# Antibody contacts with a tail assembly chaperone

The target is a tail assembly chaperone from Pseudomonadota.

Target sequence: MFKLDFSDTYPWPVEVALIDDKGKTKKTRFVAVFRRLNRHEVESLLDETKSGEIDDAEFCRRVVEDWKEVIDADGNPLQFSPQNLDAVIEIVPVAGCIVRSWFDSIAEGARKN

Starting antibody Fv (heavy chain H: and light chain L:, each numbered sequentially): VH: QVQLQQSGGGLVQPGGSMKIFCAASGFKLSNNQMDWVRQSPEKGLEWVAEIQPKMMFSETYYAESVKGRFTITRDDSKSRMSLQMNSLRAEDTGIYYCSGLAKKEDYWGQGTTVTVSS VL: DIQLTQTPLSLPVSLGDQASISCRSSQSVENGFGFDKLHWYLQKPGQSPKLLIYKVSNRASGVPDRFSGSGSGTDFTLKISSVEAEDLGVYFCSQDVGPTTFGGGTKLEIK

This is the structural model for those sequences.
Amino acid sequence: MFKLDFSDTYPWPVEVALIDDKGKTKKTRFVAVFRRLNRHEVESLLDETKSGEIDDAEFCRRVVEDWKEVIDADGNPLQFSPQNLDAVIEIVPVAGCIVRSWFDSIAEGARKN
Amino acid sequence: QVQLQQSGGGLVQPGGSMKIFCAASGFKLSNNQMDWVRQSPEKGLEWVAEIQPKMMFSETYYAESVKGRFTITRDDSKSRMSLQMNSLRAEDTGIYYCSGLAKKEDYWGQGTTVTVSS
Amino acid sequence: DIQLTQTPLSLPVSLGDQASISCRSSQSVENGFGFDKLHWYLQKPGQSPKLLIYKVSNRASGVPDRFSGSGSGTDFTLKISSVEAEDLGVYFCSQDVGPTTFGGGTKLEIK
């Protein structure tokens, strides 16, 4: 049964591999809360991406509404805000990981014109 | 400002191989979708291959007529795209253009002639 | 693959005339997001092709107002309201909803 009461957002895991203080790869994850884009918005976003009009940081700002399981250096929850998103996506390779997770979330059909 | 300068090409025997190149200036190749399109009197314009921007994981796609024989690659350090063409056939003869899409316009190289003949 | 059929093959005109070029597709060019992915290119003599109109009716950067595109489904039209000498060349339609294909071209030439 298809029910038409979807929320405007949905949670999706983002996996990130970072180098820790000891030079070892640490795999970690958080949960992004993505905007549920309509067909027009998805088409526009894909067109802008293919034409080089937006970079990965701008992509993240457009699709990420919130997050869960993000902590600061002291182990305290880092609250979502546009400023905190900007800080987090400056960490290489976080922006790219979010973009990959977004493409995964909208199914493989979005990869083909 | 943006320019696509092509090189390579020439005469090659059927079954042979050739690599052609497209050098970009004025933008980073990895930011845009890039394509190879060929033109011949018999078939007109024919799309050959594409490579997606790095943000779309540099996915590649090929026309059925060249799949398995041609390979598109991008070398970001040299600002250069290439097309490796193997097992060439007479029907691959034509003028090969590289092209890129940017904000509501496109850019094309000057064309490179590939002739497959004995 | 989606075949694109252009008519006419050759279109002789006088400067200042209206010109109209048709492109018909063998199947719908609408993508999974509801957009018709039908484009027009101009190849002037001795030059590479250049994007003219994208997604049916959107003029590319720098394309004059005298060019307009229309259509839906499988029937599309490019119109030039008043032909100028710089408009001469071969016009191609293209679709990229599936693997990209081009129409056979329409040569716009002076009578």
């Amino acid at each position: 049964m298809f029910k038409l009461d979807f929320s405007d957002t949905y949670p999706w895991p983002v996996e990130v591999a970072l180098i820790d203080d000891k030079g070892k790869t640490k795999k970690t994850r958080f949960v992004a809360v993505f905007r549920r884009l309509n067909r027009h918005e998805v088409e526009s976003l894909l067109d802008e991406t293919k034409s080089g009009e937006i970079d990965d940081a701008e992509f993240c700002r457009r699709v990420v509404e919130d997050w869960k399981e993000v902590i600061d250096a002291d182990g305290n929850p880092l609250q979502f805000s546009p400023q905190n998103l900007d800080a987090v996506i400056e960490i290489v390779p976080v922006a790219g990981c979010i973009v990959r997770s977004w493409f995964d979330s909208i199914a493989e059909g979005a990869r083909k014109n | 400002q943006v320019q696509l300068q092509q090189s390579g090409g020439g005469l090659v025997q059927p079954g042979g191989s050739m690599k052609i190149f497209c050098a970009a200036s004025g933008f980073k190749l990895s930011n845009n979708q890039m394509d190879w399109v060929r033109q011949s009197p018999e078939k007109g314009l024919e799309w050959v291959a594409e490579i997606q921007p790095k943000m779309m994981f540099s996915e590649t796609y090929y026309a059925e007529s060249v799949k398995g024989r041609f390979t598109i690659t991008r070398d970001d350090s040299k600002s250069r795209m290439s097309l490796q063409m193997n097992s060439l056939r007479a029907e691959d003869t034509g003028i090969y253009y590289c092209s890129g899409l940017a904000k509501k316009e496109d850019y094309w190289g000057q064309g490179t002639t590939v002739t497959v003949s004995s | 693959d989606i075949q694109l059929t252009q008519t006419p093959l050759s279109l002789p005109v006088s400067l200042g005339d209206q010109a109209s070029i048709s492109c018909r597709s063998s199947q719908s060019v609408e993508n999974g997001f509801g957009f018709d992915k039908l484009h027009w290119y101009l190849q002037k003599p001795g030059q590479s092709p250049k994007l003219l109109i994208y997604k049916v009716s959107n003029r590319a950067s720098g394309v004059p107002d005298r060019f307009s595109g229309s259509g839906s489904g499988t029937d599309f039209t490019l119109k030039i309201s008043s032909v100028e000498a710089e408009d001469l060349g071969v016009y191609f339609c293209s679709q990229d909803v599936g693997p990209t294909t081009f129409g056979g071209g329409t040569k716009l030439e002076i009578k």

All structures and binding effects described here come from computation, and none has been measured.

## Heavy-chain loops and the target's central stretch

The variant H:N32D + H:F57T + H:K103D + L:G98I is predicted to impair binding severely. In the starting design, H:Asn32 hydrogen-bonds to the backbone of target Ser51, H:Phe57 rests on target Val99 and Arg100, and H:Lys103 lies against target Glu53. L:Gly98 only grazes the target. The variant cannot be placed reliably, so its contacts are unknown, though new carboxylates near Glu53 could be repelled.

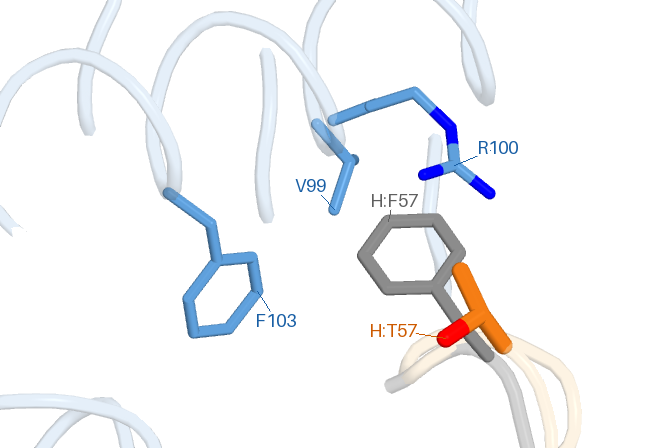
H:F57T beside target Val99, Arg100 and Phe103, overlaid on the earlier pose, with the old side chain gray, the new one orange and the target blue. The close-ups each come from a single predicted structure, whose polar contacts are dashed; the discussion ignores those that don't recur across predictions.

H:E50L leaves predicted binding about the same. Neither glutamate nor leucine at this CDR-H2 position keeps a consistent target contact, which may explain the tolerance. The starting design remains the running best.

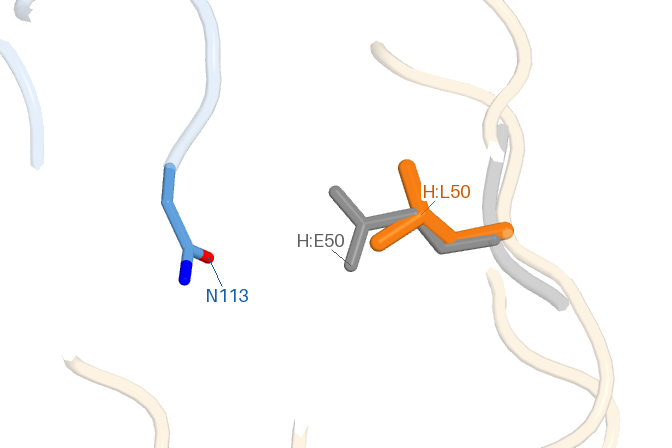
H:E50L with target Asn113.

Binding is predicted to suffer with H:F57R + L:N31I + L:F35I + L:G98L. H:Arg57 trades nonpolar contact for a salt bridge to target Asp104 and a hydrogen bond to the Arg100 backbone, and L:Leu98 reaches target Lys112. However, L:Ile31 cannot hydrogen-bond to target Glu43 as asparagine does, and L:Ile35 gives up the ring's contacts with target His40 and Glu43. H:Asn31 and H:Asn32 also lose their backbone partners, so the losses apparently outweigh the gains.

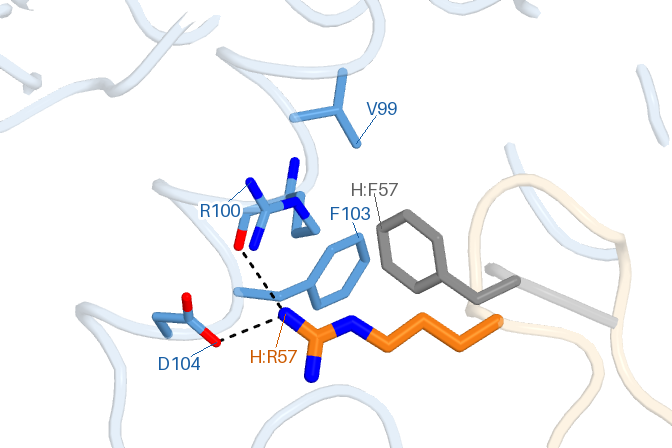
H:F57R with target Val99, Arg100, Phe103 and Asp104.

## CDR-L1 and its neighbors

For H:F57G + L:G32F, the prediction is essentially unchanged stability. Glycine removes the heavy-chain contact with target Val99 and Arg100, while L:Phe32 adds contact with target Gly109 and Ala110. The effects may cancel, or both may be small.

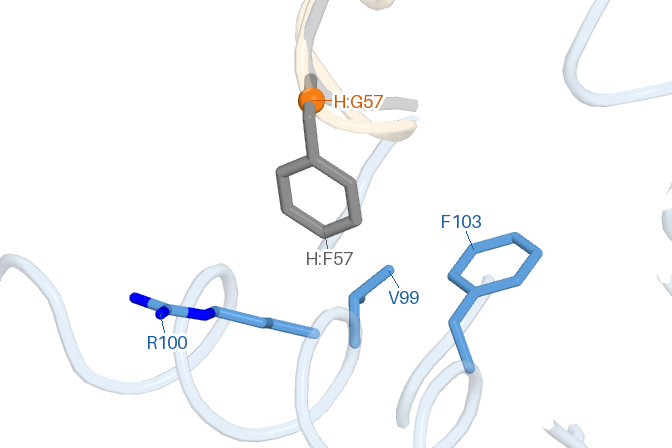
H:F57G with target Val99, Arg100 and Phe103.

L:F35Y has little predicted effect on binding. Tyrosine keeps the ring against target His40 and exchanges contact with Glu43 for a hydrogen bond to Asp47. Neighboring L:Phe33 shifts from target Val42 and Leu46 toward His40, so the interface seems to rearrange without net gain.

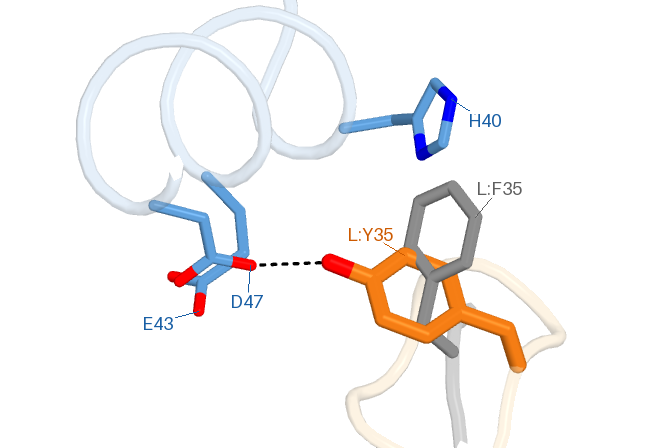
L:F35Y with target His40, Glu43 and Asp47, the old binder overlaid on the new pose.

L:G32Q is predicted to improve binding. Glycine here has no lasting contact, whereas glutamine lies against target Gly109 and hydrogen-bonds to its backbone. A long side chain with an amide tip plausibly suits this site because the target's glycine leaves its main chain accessible. H:Met55 also gains contact with target Ile54. This variant becomes the running best.

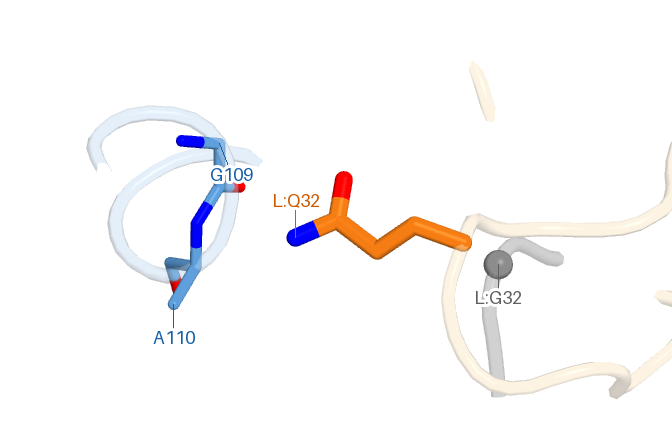
L:G32Q with target Gly109 and Ala110.

## Around target Thr49 and Lys50

H:Q33S + H:E50Y + H:P53A + L:V97H is predicted to destabilize the complex greatly. H:Ser33 keeps the main-chain hydrogen bond to target Lys50, but H:Ala53 scarcely reaches Thr49, where proline sits snugly. H:Tyr50 forfeits a salt bridge to target Lys112 that glutamate makes in the running best, and L:His97 loses a faint contact with Asn113. Target Lys50 also loses contact with H:Met56 and lies near the like-charged L:Lys37. Poorer fit and charge repulsion may both contribute.

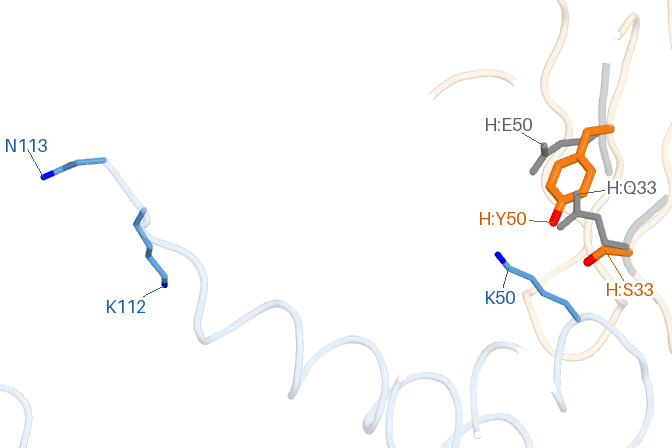
H:E50Y + H:Q33S with target Lys50, Lys112 and Asn113.

## The target's Arg39 helix and the CDR3 loops

A large loss of binding is predicted for H:F57T + H:L101I + L:F33A + L:F35Y, and no dependable pose emerges. In the running best, L:Phe33 fills a site formed by target Arg39, Val42, Leu46 and Ala110, and H:Phe57 covers target Val99, Arg100 and Phe103. Shrinking both probably sacrifices nonpolar burial. H:Leu101 has only marginal contacts to lose, and L:F35Y alone is tolerated in the starting design.

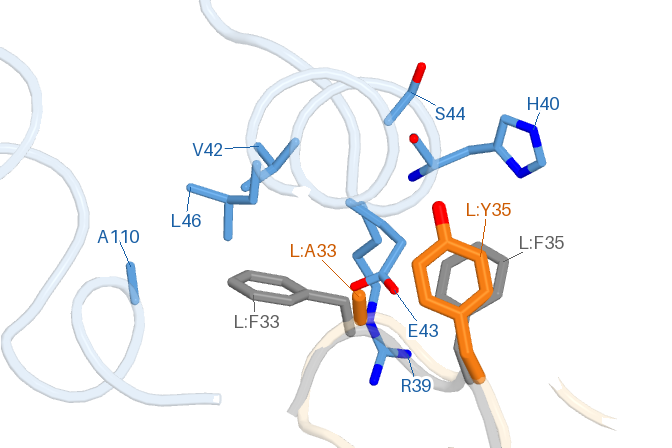
L:F33A + L:F35Y overlaid on the earlier pose, with target Arg39, His40, Val42, Glu43, Leu46 and Ala110.

L:G98S neither stabilizes nor destabilizes the predicted complex appreciably. This CDR-L3 position makes no persistent target contact as either glycine or serine.

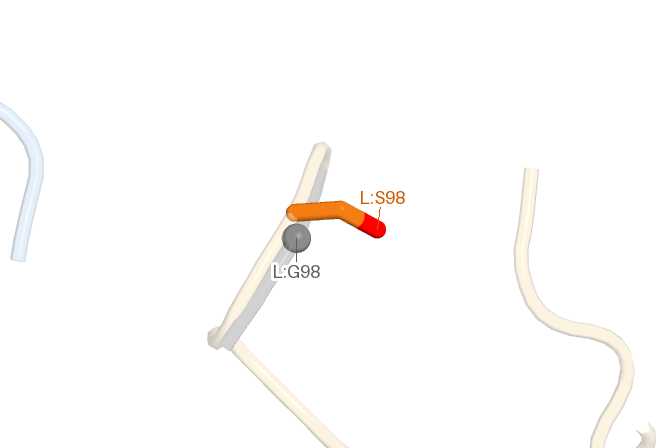
L:G98S, with no target residue near enough to show.

With H:P53Y + L:N31S + L:F33E + L:K55Y, binding is predicted to be sharply impaired. The new pose is too uncertain to interpret, but the old contacts suggest reasons. Replacing L:Lys55 removes salt bridges to target Glu43 and Asp47, and L:Ser31 may be too short to hydrogen-bond to Glu43. L:Glu33 brings charge to a largely nonpolar site, while H:Tyr53 could crowd target Thr49.

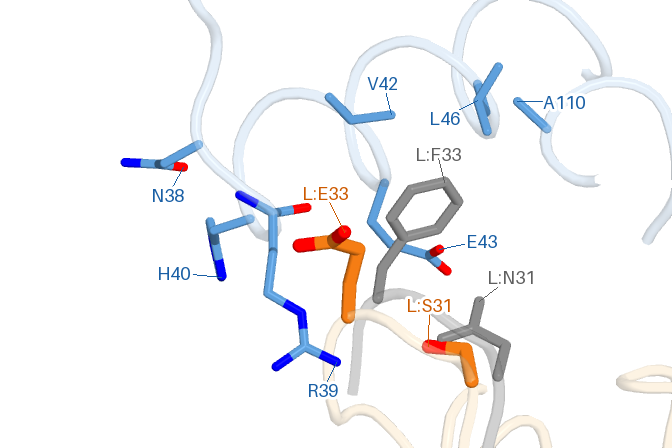
L:F33E + L:N31S overlaid on the earlier pose, with target Arg39, His40, Val42, Glu43, Leu46 and Ala110.

H:K103I is predicted to impair binding. Lysine in this CDR-H3 position lies along target Glu53, but isoleucine makes no lasting contact, and H:Asn32 loses its hydrogen bond to the target's Ser51 backbone. A long, flexible, positive side chain seems to suit this acidic loop better than a branched hydrocarbon.

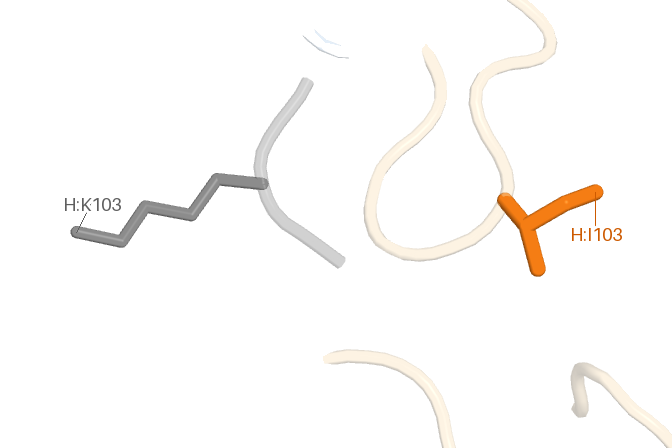
H:K103I, the old binder overlaid on the new pose, with no target residue near enough to show.

H:Q33E + H:Q52D + L:Q32F + L:G34W is predicted to destabilize the complex severely, and the binder finds no credible placement. L:Phe32 cannot supply glutamine's hydrogen bond to target Gly109, though it is tolerated in an earlier variant. Tryptophan may not fit where L:Gly34 skims target Arg39. The heavy-chain mutations add acids near target Lys50, and the old contacts do not show whether these matter.

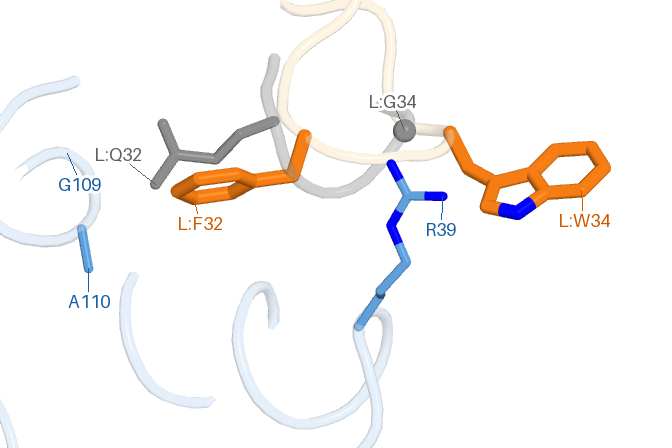
L:Q32F + L:G34W overlaid on the earlier pose, with target Arg39, Gly109 and Ala110.

## Nonpolar contacts in CDR-H2 and CDR-L1

H:M55L + L:F33L is predicted to stabilize the complex. H:Leu55 retains methionine's contacts with target Thr49, Ile54, Asp56 and Val99, but loses Asp55 and Phe59. L:Leu33 keeps target Arg39, Val42 and Ala110, exchanges Leu46 for Glu43, and adds a hydrogen bond from its backbone to Arg39. Leucine may fit more closely while preserving nonpolar character, although neither mutation is tested alone. Both carry forward in the new running best.

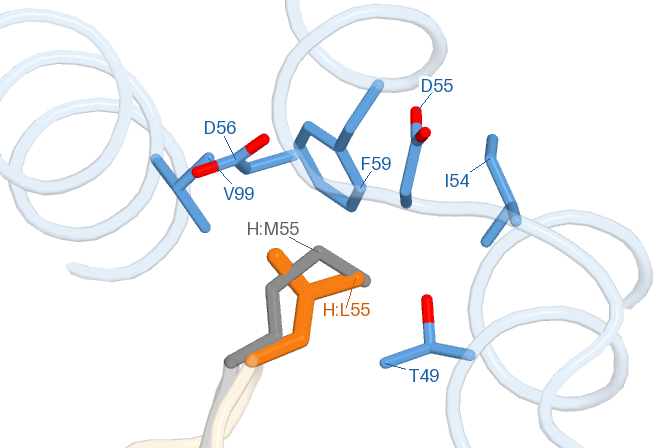
H:M55L with target Thr49, Ile54, Asp55, Asp56, Phe59 and Val99.

The variant H:F57G + H:E59V + H:L101N + H:K103R is predicted to impair binding heavily. H:Arg103 forms a salt bridge with target Glu53 and reaches Asp47. Yet H:Gly57 abandons target Val99 and Arg100, and H:Asn101 only brushes Lys50, which leucine contacts firmly. Position H:59 is out of contact before and after. Lost packing may be responsible, but H:F57G also occurs in a neutral variant, so it cannot simply take the blame.

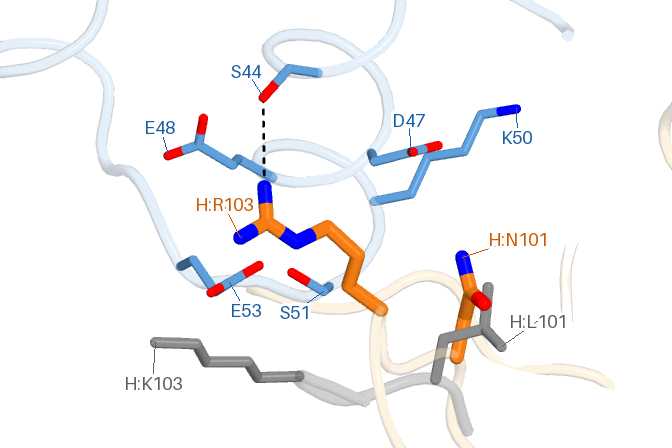
H:K103R + H:L101N with target Asp47, Glu48, Lys50, Ser51 and Glu53.

## Light-chain contacts and the interface rim

Major destabilization is predicted for L:F35M + L:D96N. L:Phe35 rests against target Arg39, His40 and Glu43, whereas methionine holds none of these contacts. Position L:96 stays at the fringe of target Asn113. The missing ring is the likelier cause, since tyrosine also maintains contact here and isoleucine does not.

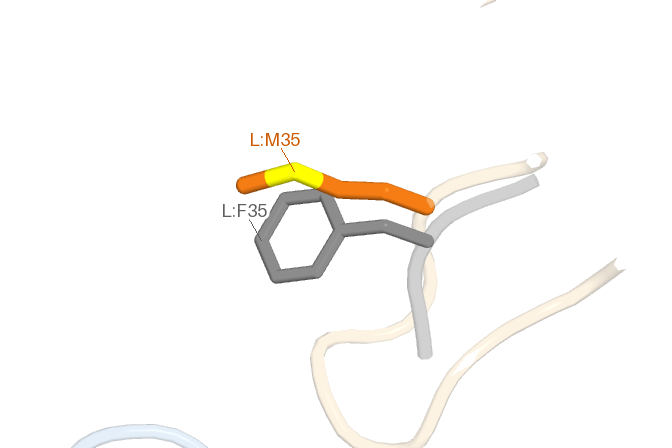
L:F35M, the old binder overlaid on the new pose, with no target residue near enough to show.

Tried on the current running best, L:G98S again leaves predicted binding about level. As before, neither residue engages the target.

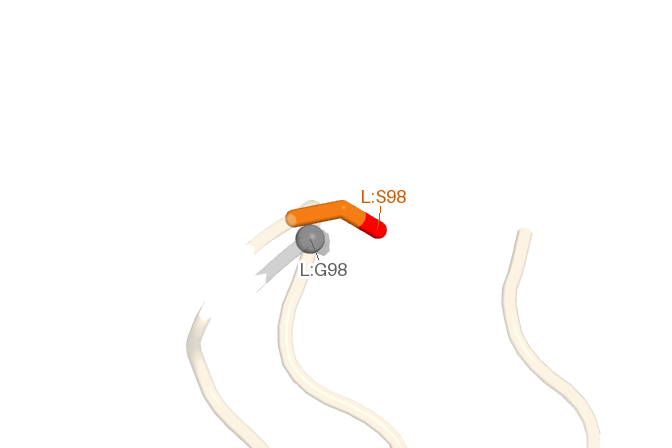
L:G98S, with no target residue close enough to appear.

H:A102V + L:D36N + L:D96K + L:G98S is predicted to improve binding. Direct contacts do not explain this: H:102 still just skims target Ser51, L:96 just skims Asn113, and the other sites remain out of contact. Elsewhere, H:Glu59 gains a salt bridge to target Arg111, H:Lys103 a main-chain hydrogen bond to Ser51, and H:Lys104 a contact with Glu53. The mutations may adjust the loops, or make the binder's charge better suited to an acidic surface. All are carried forward.

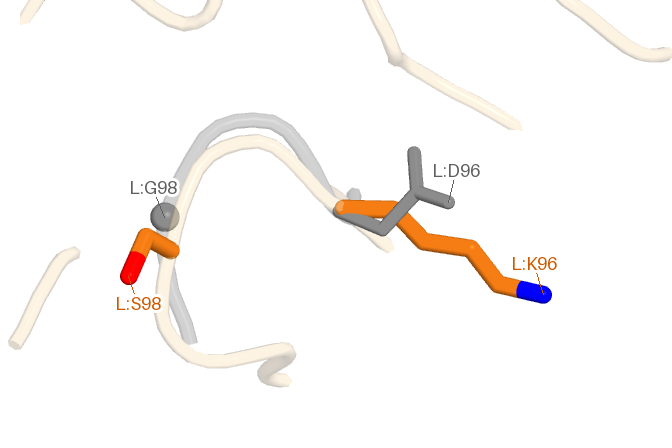
L:D96K + L:G98S, with no target residue near enough to show.

## The assembled interface

The best design overall carries H:M55L + H:A102V + L:G32Q + L:F33L + L:D36N + L:D96K + L:G98S. It is predicted to bind far better than the starting design, with a confidently modelled interface.

Final sequence: VH: QVQLQQSGGGLVQPGGSMKIFCAASGFKLSNNQMDWVRQSPEKGLEWVAEIQPKLMFSETYYAESVKGRFTITRDDSKSRMSLQMNSLRAEDTGIYYCSGLVKKEDYWGQGTTVTVSS VL: DIQLTQTPLSLPVSLGDQASISCRSSQSVENQLGFNKLHWYLQKPGQSPKLLIYKVSNRASGVPDRFSGSGSGTDFTLKISSVEAEDLGVYFCSQKVSPTTFGGGTKLEIK

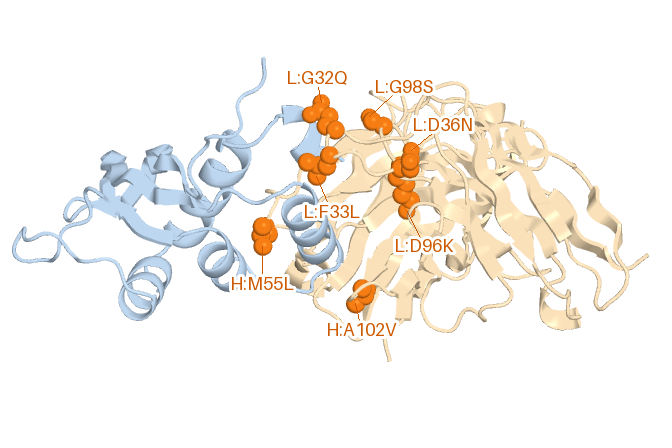
The final complex, with the target pale blue, the binder pale orange and side chains that differ from the start as orange spheres.

The predictions favor a heavy chain that follows the target's Lys50–Gly52 backbone with hydrogen bonds from H:Asn31, H:Asn32 and H:Gln33. Beside these, H:Pro53, H:Leu55 and H:Met56 provide nonpolar cover around target Thr49. H:Phe57 extends that cover to Val99 and Arg100, although its necessity is uncertain.

In the light chain, they favor glutamine at L:32 for the target's Gly109 backbone, a leucine-sized nonpolar group at L:33 for Val42 and Ala110, and an aromatic ring at L:35 against His40. The target's acids suit hydrogen-bond donors and positive charges: L:Asn31, L:Lys37 and L:Lys55 meet Glu43, L:Lys55 also meets Asp47, and H:Lys103 and H:Lys104 meet Glu53.

The clearest mutation to avoid is the exchange of H:Lys103 for a branched hydrocarbon. Less certainly, because they appear only in combinations, the predictions disfavor losing the ring at L:35, making L:33 tiny or charged, replacing H:Pro53 and removing the partners of target Glu43.